# Mutating a minibinder against Nocardioides riboflavin kinase

The target was riboflavin kinase from Nocardioides: DGGPQVWSSTYIRNCLTAGDVAGAAEALGRPFAVRGVVVKGDQRGRELGFPTANVPTPVDGAAPADGVYAGRLTRLDTGETYPAAISVGTNPTFDGERERRVESYVLDRDDLELYGVEVEVAFIERLRGMVKFEGIDALVETMHGDVRRAREILA

The starting minibinder was: SYEEFFKNIENAEEILEELFDMLKELVENHDNLDKKLVEKIKDYIRKHFKEEFANILLDILDGYGGSLSQMDLFIIIAILRKKVSE

Here is the predicted structure of the unmutated complex.
């Protein structure tokens, strides 16, 4: 391992804080990933035909900077892996706490049942940081662009 | 179609635009969850959407107590636009 003793856990943490998942992956020798059980938010999307796979992560746990990423979701019960656009965000909650959400939109699939399944979400490339949008059309256009870029990167 | 979702189709596009603007405002408040806005959005959904679809939208909103992400908003918009076009 020509690289591991040069790269430390501090370096990996700095990469993640900067959203540099490619740099973190180089240091780790593999993509950085989070693992968890897909929670109830996906049931809502499933009823409407476009489920997201939401994996709760602790606010104080390791995760890339808020932003949108291209990556892969692997369901651990079958080992199947899917390309995804991944959103990392920290939101206020009703009780005044904050929560971090890692939400994966699996590309070009509407037939997956992931609620309650343990998955691993691997981060390949940062597409952008979180931004405010001037209007709904701008948000939709940007998110469609994210999906297109993720598809190209992961092809 | 609009008739499957809305109680009154004459204003359907205006209703969607206002709903999405309120949801955007909710999502963009990073400091706190605006509980009054959450309730306003819920009342607006109940007022304008047929019960079956209102319940689906309300379930989405209630799932995280109104704590929606930009990804959630994008998905909601995409689904509604697709269903309307069918």
């Amino acid at each position: 391992d020509g690289g591991p003793q040069v790269w430390s856990s501090t370096y990996i943490r700095n990469c993640l804080t900067a959203g540099d998942v490619a740099g973190a992956a180089e240091a780790l020798g593999r993509p950085f990933a989070v693992r968890g059980v897909v929670v109830k938010g996906d049931q809502r999307g499933r009823e409407l035909g476009f489920p997201t796979a939401n994996v709760p992560t602790p606010v104080d746990g390791a995760a890339p900077a808020d932003g949108v990423y291209a990556g892969r979701l692997t369901r651990l019960d079958t080992g199947e892996t899917y390309p995804a656009a991944i959103s990392v965000g920290t939101n206020p909650t009703f009780d005044g706490e904050r929560e971090r959400r890692v939400e994966s939109y699996v590309l070009d699939r509407d037939d997956l049942e992931l609620y309650g399944v343990e998955v691993e979400v691997a981060f390949i490339e940062r597409l952008r940081g979180m931004v405010k949008f001037e209007g709904i059309d701008a948000l939709v256009e940007t998110m469609h662009g994210d999906v297109r870029r993720a598809r190209e990167i992961l092809a | 179609s609009y008739e499957e979702f809305f109680k009154n189709i004459e204003n359907a596009e205006e209703i969607l635009e206002e709903l999405f603007d309120m949801l955007k405002e909710l999502v963009e408040n990073h400091d706190n969850l605006d509980k009054k806005l959450v309730e306003k959005i819920k009342d607006y959904i109940r007022k304008h959407f047929k019960e079956e679809f209102a319940n689906i939208l309300l379930d989405i909103l209630d799932g995280y107590g109104g704590s929606l992400s930009q990804m959630d908003l994008f998905i909601i918009i995409a689904i509604l636009r697709k269903k309307v076009s069918e």

Every structure and every effect on binding described here was computed, not measured.

## Round 1: I60->V and I75->T

Binder I60, in helix 3, rested against target R44, while I75, in helix 4, sat among target F50, T52 and Y105. With I60->V and I75->T, the variant scored below the starting sequence, which remained the working design. V60 made no lasting contact, and T75 kept only target F50. Both side chains had shrunk, so lost packing was the likely cost.

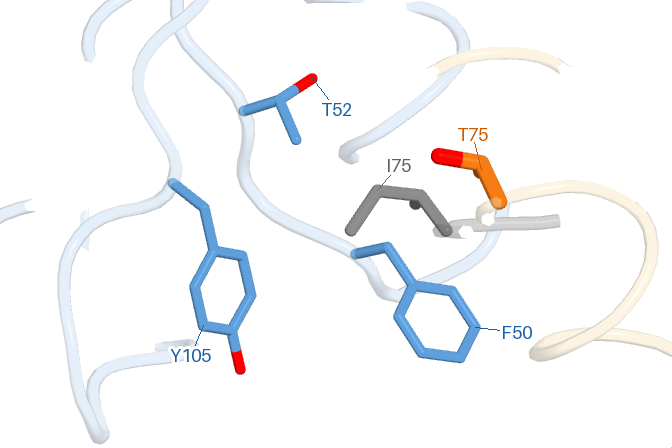
I75->T beside target F50, T52 and Y105, with the old side chain gray, the new one orange and target residues blue. These views use one predicted model apiece and draw its polar contacts as dashes; only those that persist from model to model count as bonds in the text.

## Round 2: I60->E and I75->M

I60->E and I75->M replaced the same isoleucines, next to target R44 and the target's F50 patch. The result was a poorer predicted binder and was dropped. E60 formed a salt bridge with target R44, while M75 touched target F50 and M143 but left T52 and Y105. The binder also shifted, suggesting that the longer side chains could not reproduce the original fit.

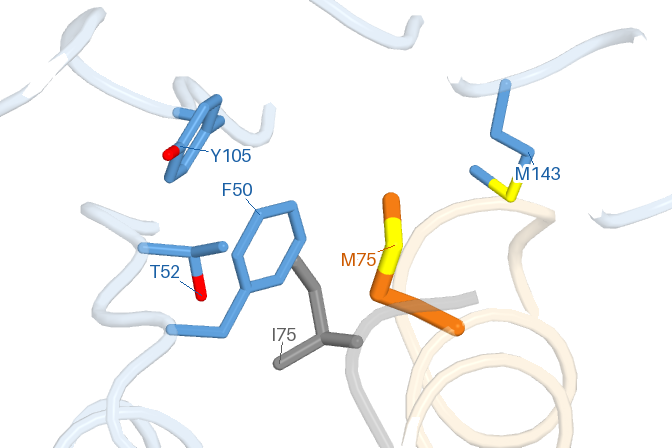
I75->M with target F50, T52, Y105 and M143.

## Round 3: S69->D and I75->V

S69->D changed a loop serine that hydrogen-bonded to target E103, and I75->V shortened the side chain on target F50, T52 and Y105. This pair scored below the working design. D69 placed a negative charge beside target E103, and V75 only grazed its former partners. Charge repulsion, looser packing or both could have been responsible.

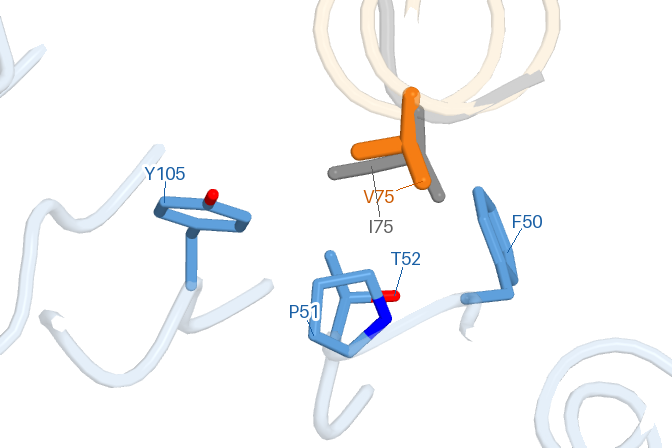
I75->V with target F50, P51, T52 and Y105.

## Round 4: D21->L and Y64->E

Binder D21, in helix 1, hardly reached target I136. Loop residue Y64 lay against target G41 and R101 and hydrogen-bonded to the G41 backbone. D21->L with Y64->E scored about level with the working design and was not kept. L21 found no stable partner, E64 leaned on target K40, and binder G66 gained a backbone hydrogen bond to target F94. The new contacts may have offset those lost.

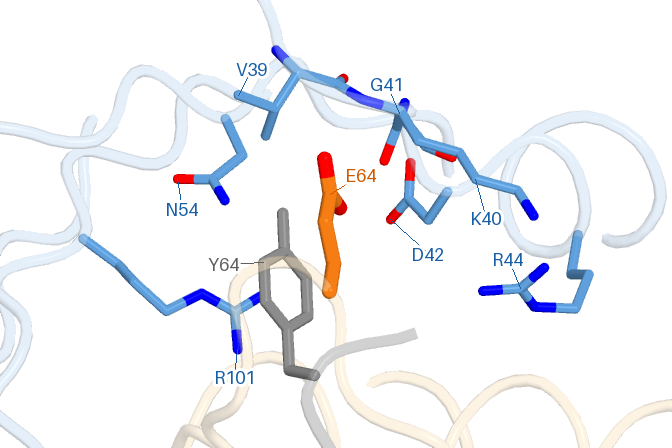
Y64->E with target K40, G41, R101 and their neighbors.

## Round 5: Y64->P and D72->Q

Y64->P removed the ring beside target G41 and R101. D72->Q neutralized a helix 4 aspartate that formed a salt bridge with target R101, close to target E103. Together they gave a poorer predicted binder. P64 only brushed target E99 and R101, and Q72 had no consistent contact. Loosening the hold on target R101 from both positions at once was a plausible cause.

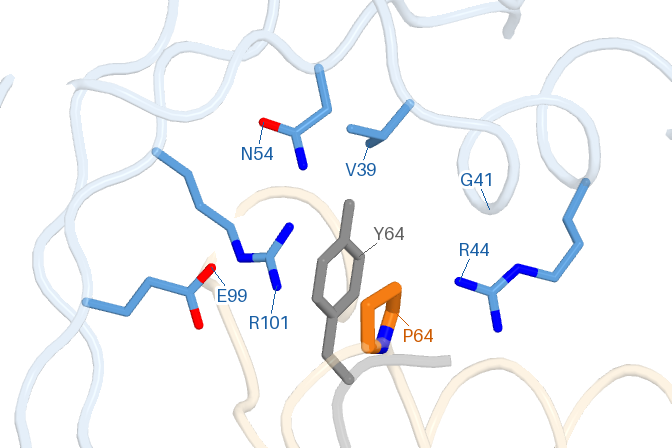
Y64->P near target V39, G41, E99 and R101.

## Round 6: K35->F and L68->D

K35->F replaced a helix 2 lysine that lay against target F94 and hydrogen-bonded to its backbone. L68->D changed a loop leucine in faint contact with target N91 and R101. The variant scored far below the working design and could not be placed reliably on the target. A new carboxylate near target E103 may have been unfavorable, but there were no trustworthy contacts to support that idea.

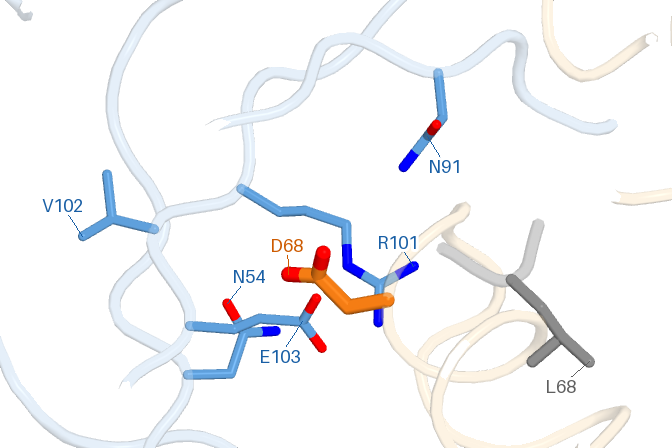
L68->D, laid onto the earlier design's pose, near target N91, R101 and E103.

## Round 7: D21->N and L33->A

D21->N altered the marginal neighbor of target I136, and L33->A trimmed a loop leucine that covered target T93 and F94. Their combination was a poorer predicted binder. N21 held no steady contact, A33 retained only target F94, and binder H30, K35 and S67 lost hydrogen bonds to the target. Leucine's bulk may have braced this region, although its effect was not isolated.

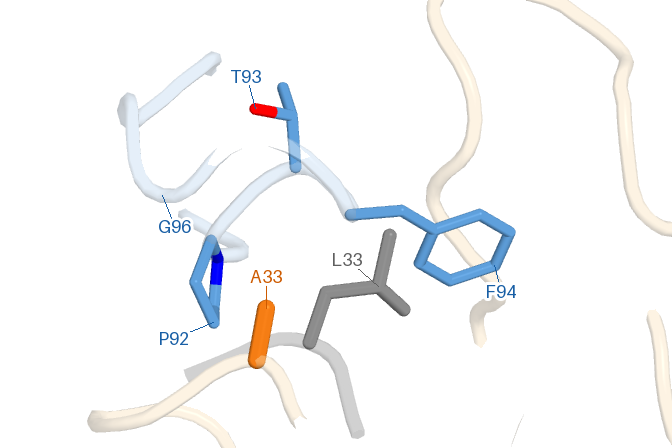
L33->A with target P92, T93, F94 and G96.

## Round 8: G65->M and R81->I

Binder G65, in a loop, skimmed target F94, and R81, in helix 4, formed a salt bridge with target D137. G65->M with R81->I produced a far poorer predicted binder, for which no dependable complex emerged. Isoleucine could not preserve the charge pair, and methionine may have restricted the loop, so either mutation might have done the damage.

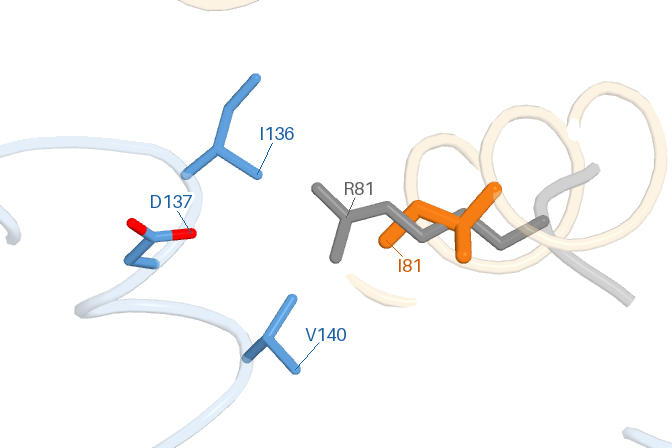
R81->I with target I136, D137 and V140.

## Round 9: E28->W and D31->Q

E28->W enlarged a helix 1 residue resting on target K132, and D31->Q changed a loop residue at the fringe of target P92 and R98. The variant scored below the working design. W28 spread across target V131 and K132, Q31 had no settled partner, and binder I75 lost target Y105. Removing negative charge near target K132 may have outweighed the added packing.

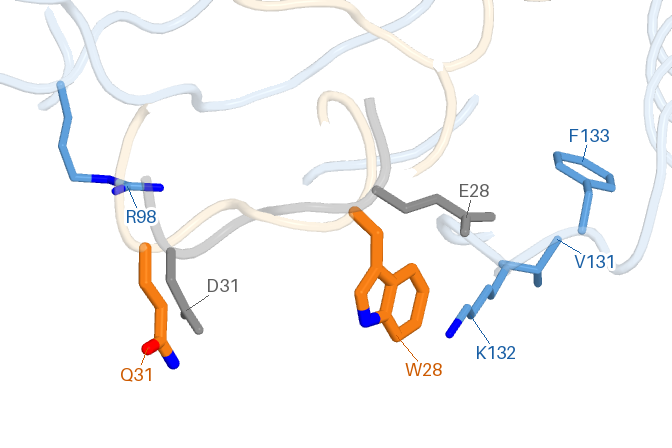
E28->W and D31->Q with target R98, V131, K132 and F133.

## Round 10: G63->E and L68->N

G63->E and L68->N changed loop residues that lightly touched the target, the first at K40 and the second at N91 and R101. A poorer predicted binder resulted. E63 made salt bridges with target R44 and R101, and N68 met target G89 and N91. However, the binder moved, and its H30, I56 and S67 lost contacts. The new interactions apparently came at the expense of the wider fit.

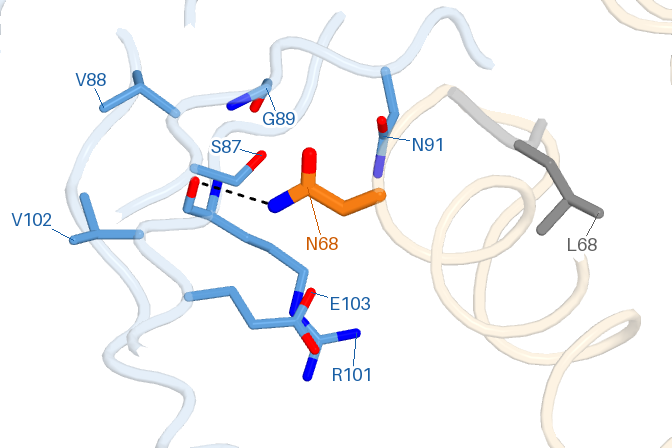
L68->N near target G89, N91 and R101, with the old binder laid onto the new pose.

## Round 11: L33->N and L73->F

Binder L33 lay on target T93 and F94, and L73, in helix 4, met target L139. With L33->N and L73->F, the variant scored far below the working design, and its position on the target was uncertain. Asparagine may have weakened a nonpolar contact, or phenylalanine may have crowded a space suited to leucine.

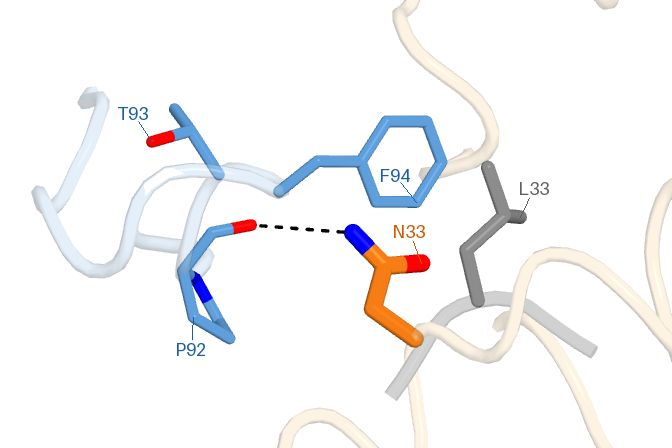
L33->N with target P92, T93 and F94.

## Round 12: F20->L and M71->I

F20->L removed a helix 1 ring from target I136. M71->I replaced a helix 4 methionine that reached target S87, E103, Y105 and M143. The pair scored below the working design. In a shifted complex, L20 had no persistent contact and I71 touched only target L139. Both mutations preserved hydrophobicity, so reach and shape probably mattered.

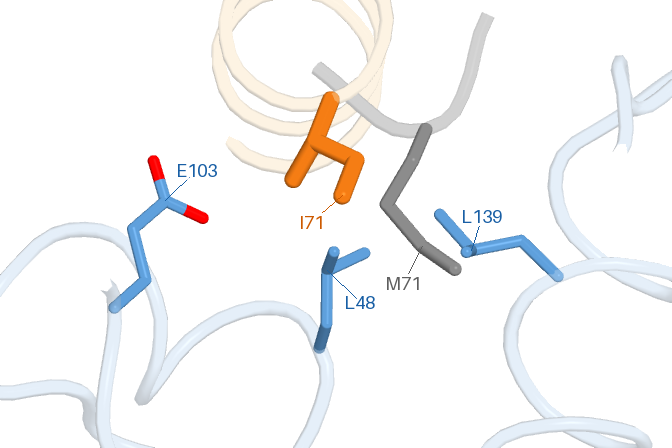
M71->I with target L48, E103 and L139, the old binder laid onto the new pose.

## Round 13: D21->F and I56->L

D21->F put a ring at the position that grazed target I136, and I56->L reshaped a helix 3 contact with target L48. The variant was an about equally good predicted binder, and the working design stayed unchanged. F21 met target E134, while L56 touched target E47 and L48. These positions seemed tolerant, with little to gain from the extra contact.

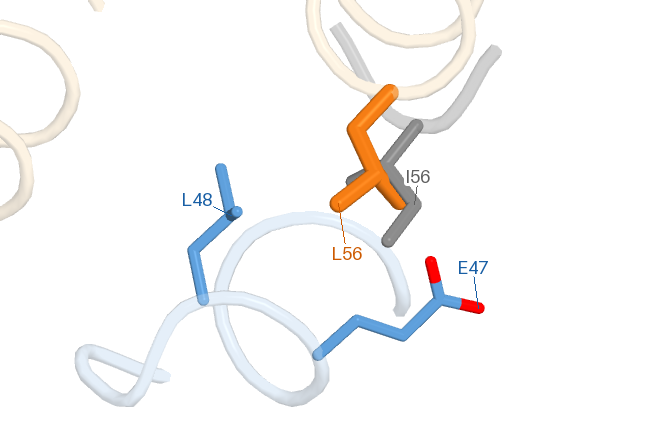
I56->L with target E47 and L48.

## Round 14: K35->F and Y64->P

K35->F and Y64->P replaced the lysine on target F94 and the tyrosine on target G41 and R101, each of which hydrogen-bonded to the target backbone. This combination scored far above the working design and took its place. F35 lay across target P92, T93 and F94, and P64 settled against target V39 and K40. Contacts along helix 1 changed too: binder V27 reached target L139, and E28 moved from target K132 to E134 and G135.

The aromatic ring probably covered the target's surface better, while proline may have stiffened the binder loop. Each mutation had appeared in a poorer variant, in rounds 6 and 5 respectively, so the accompanying mutation mattered, and neither could be credited alone.

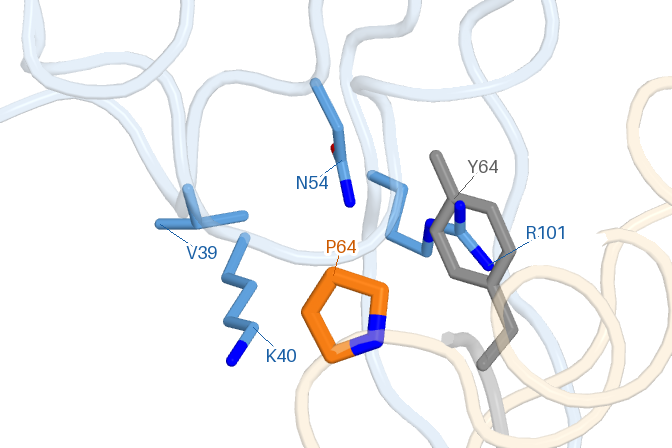
Y64->P with target V39, K40, N54 and R101, the old binder laid onto the new pose.

## Round 15: G66->E and L73->F

In the working design, now carrying F35 and P64, loop residue G66 lightly touched target P92, T93 and F94, and L73 just reached target L139. G66->E with L73->F gave a far poorer predicted binder with no reliable placement. L73->F had also featured in round 11, which cast suspicion on the larger ring, though the loop may equally have needed glycine's flexibility.

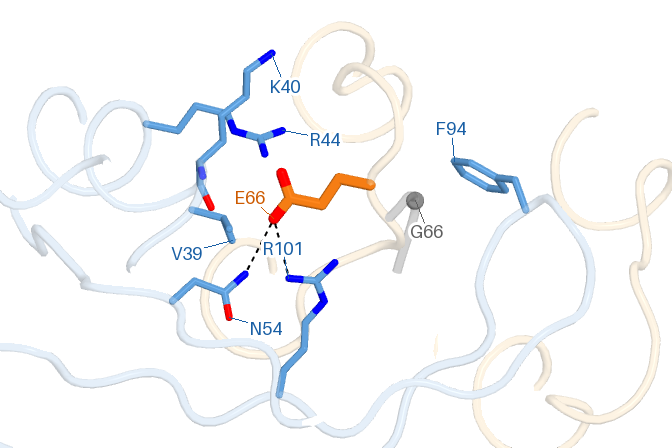
G66->E with target K40, R44, F94 and R101 among the residues drawn.

## Round 16: M71->L and A78->V

M71->L and A78->V changed helix 4 residues that touched target E103 and F50, respectively. The variant scored far below the working design. L71 and V78 kept those partners, so the local contacts did not explain the drop. Farther away, binder K24 lost target G135 and I136, and V27 lost target L139, hinting that added branching in helix 4 disturbed the seating of helix 1.

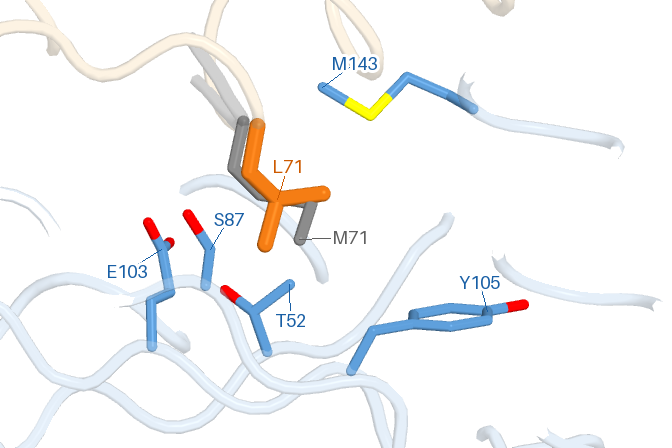
M71->L with target T52, S87, E103, Y105 and M143.

## Round 17: E28->V and G65->N

Binder E28 lay against target E134 and G135 and hydrogen-bonded to the G135 backbone, while G65 scarcely met target T93 and E99. E28->V with G65->N made a better predicted binder, which became the working design. V28 still touched target E134, and N65 packed against and hydrogen-bonded to target E99. Binder D31 also gained a backbone hydrogen bond to target R98. Relief of repulsion near target E134, the new polar contacts or both could have contributed.

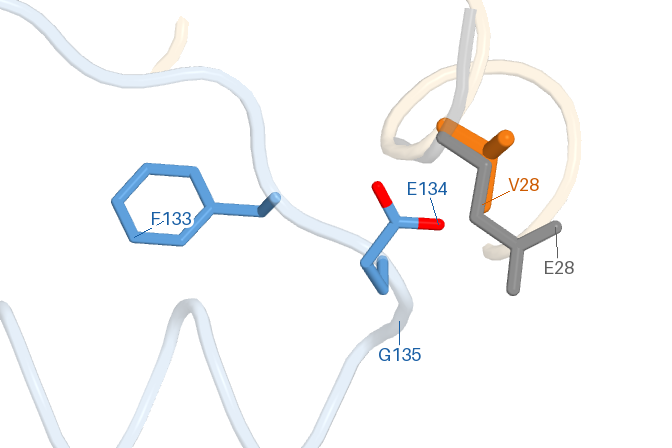
E28->V with target F133, E134 and G135.

## Round 18: D72->Q and A78->S

D72->Q removed the charge paired with target R101 and close to target E103, and A78->S added a hydroxyl beside target F50. The variant scored about the same as the working design and was not adopted. Q72 hydrogen-bonded to target R101, whereas S78 made no regular contact. Unlike in round 5, glutamine kept hold of the arginine, which, along with reduced repulsion, may have compensated for the lost salt bridge.

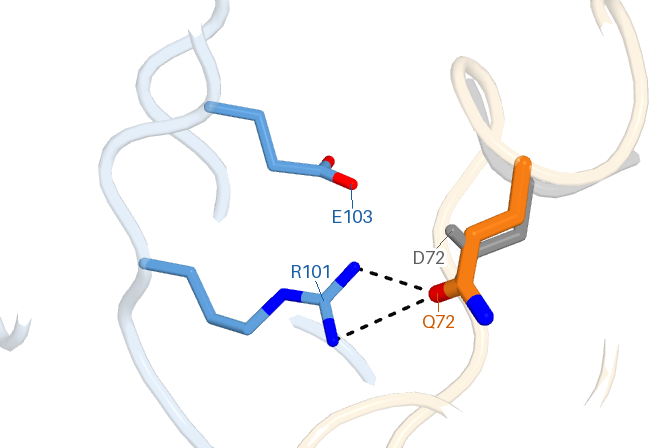
D72->Q with target R101 and E103.

## The final design: E28->V, K35->F, Y64->P and G65->N

The best design combined the mutations of rounds 14 and 17. It scored far above the starting minibinder, and its interface was predicted with confidence.

Its sequence was: SYEEFFKNIENAEEILEELFDMLKELVVNHDNLDFKLVEKIKDYIRKHFKEEFANILLDILDGPNGSLSQMDLFIIIAILRKKVSE

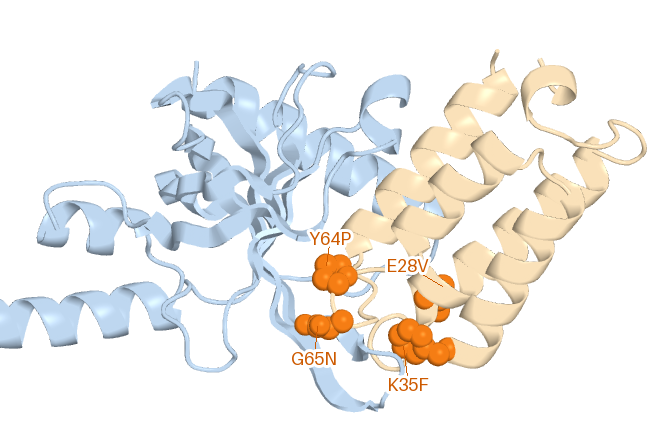
The final complex, with the target pale blue, the binder pale orange and side chains that differ from the start as orange spheres.

## What this target wants from a binder

The predictions favored a closely fitted, nonpolar face on helix 4. Binder I75 sat on target F50, T52 and Y105, M71 on target E103 and Y105, and F74 on target L139, V140, M143 and H144. A small A78 and a larger I79 also covered target F50, while binder F20, K24 and I77 gathered around target I136. Polar contacts bordered this face, with binder S69 bonded to target E103, D72 to target R101 and R81 to target D137. Glutamine was tolerated at position 72 when it kept its partner.

Beyond that helix, the predictions favored an aromatic residue at binder position 35, over target P92 to F94, together with proline at 64, against target V39 and K40. They also favored a small nonpolar residue at 28, beside target E134, together with a hydrogen-bonding amide at 65, facing target E99.

Because mutations came in pairs, the warnings were less certain for any single position. Poorer predicted binders included those that replaced binder I75 or M71, made L33 small or polar, put aspartate at 68 or 69, enlarged L73 or G66, or removed the charge of R81. Added salt bridges brought no predicted gain when the binder shifted and gave up contacts elsewhere.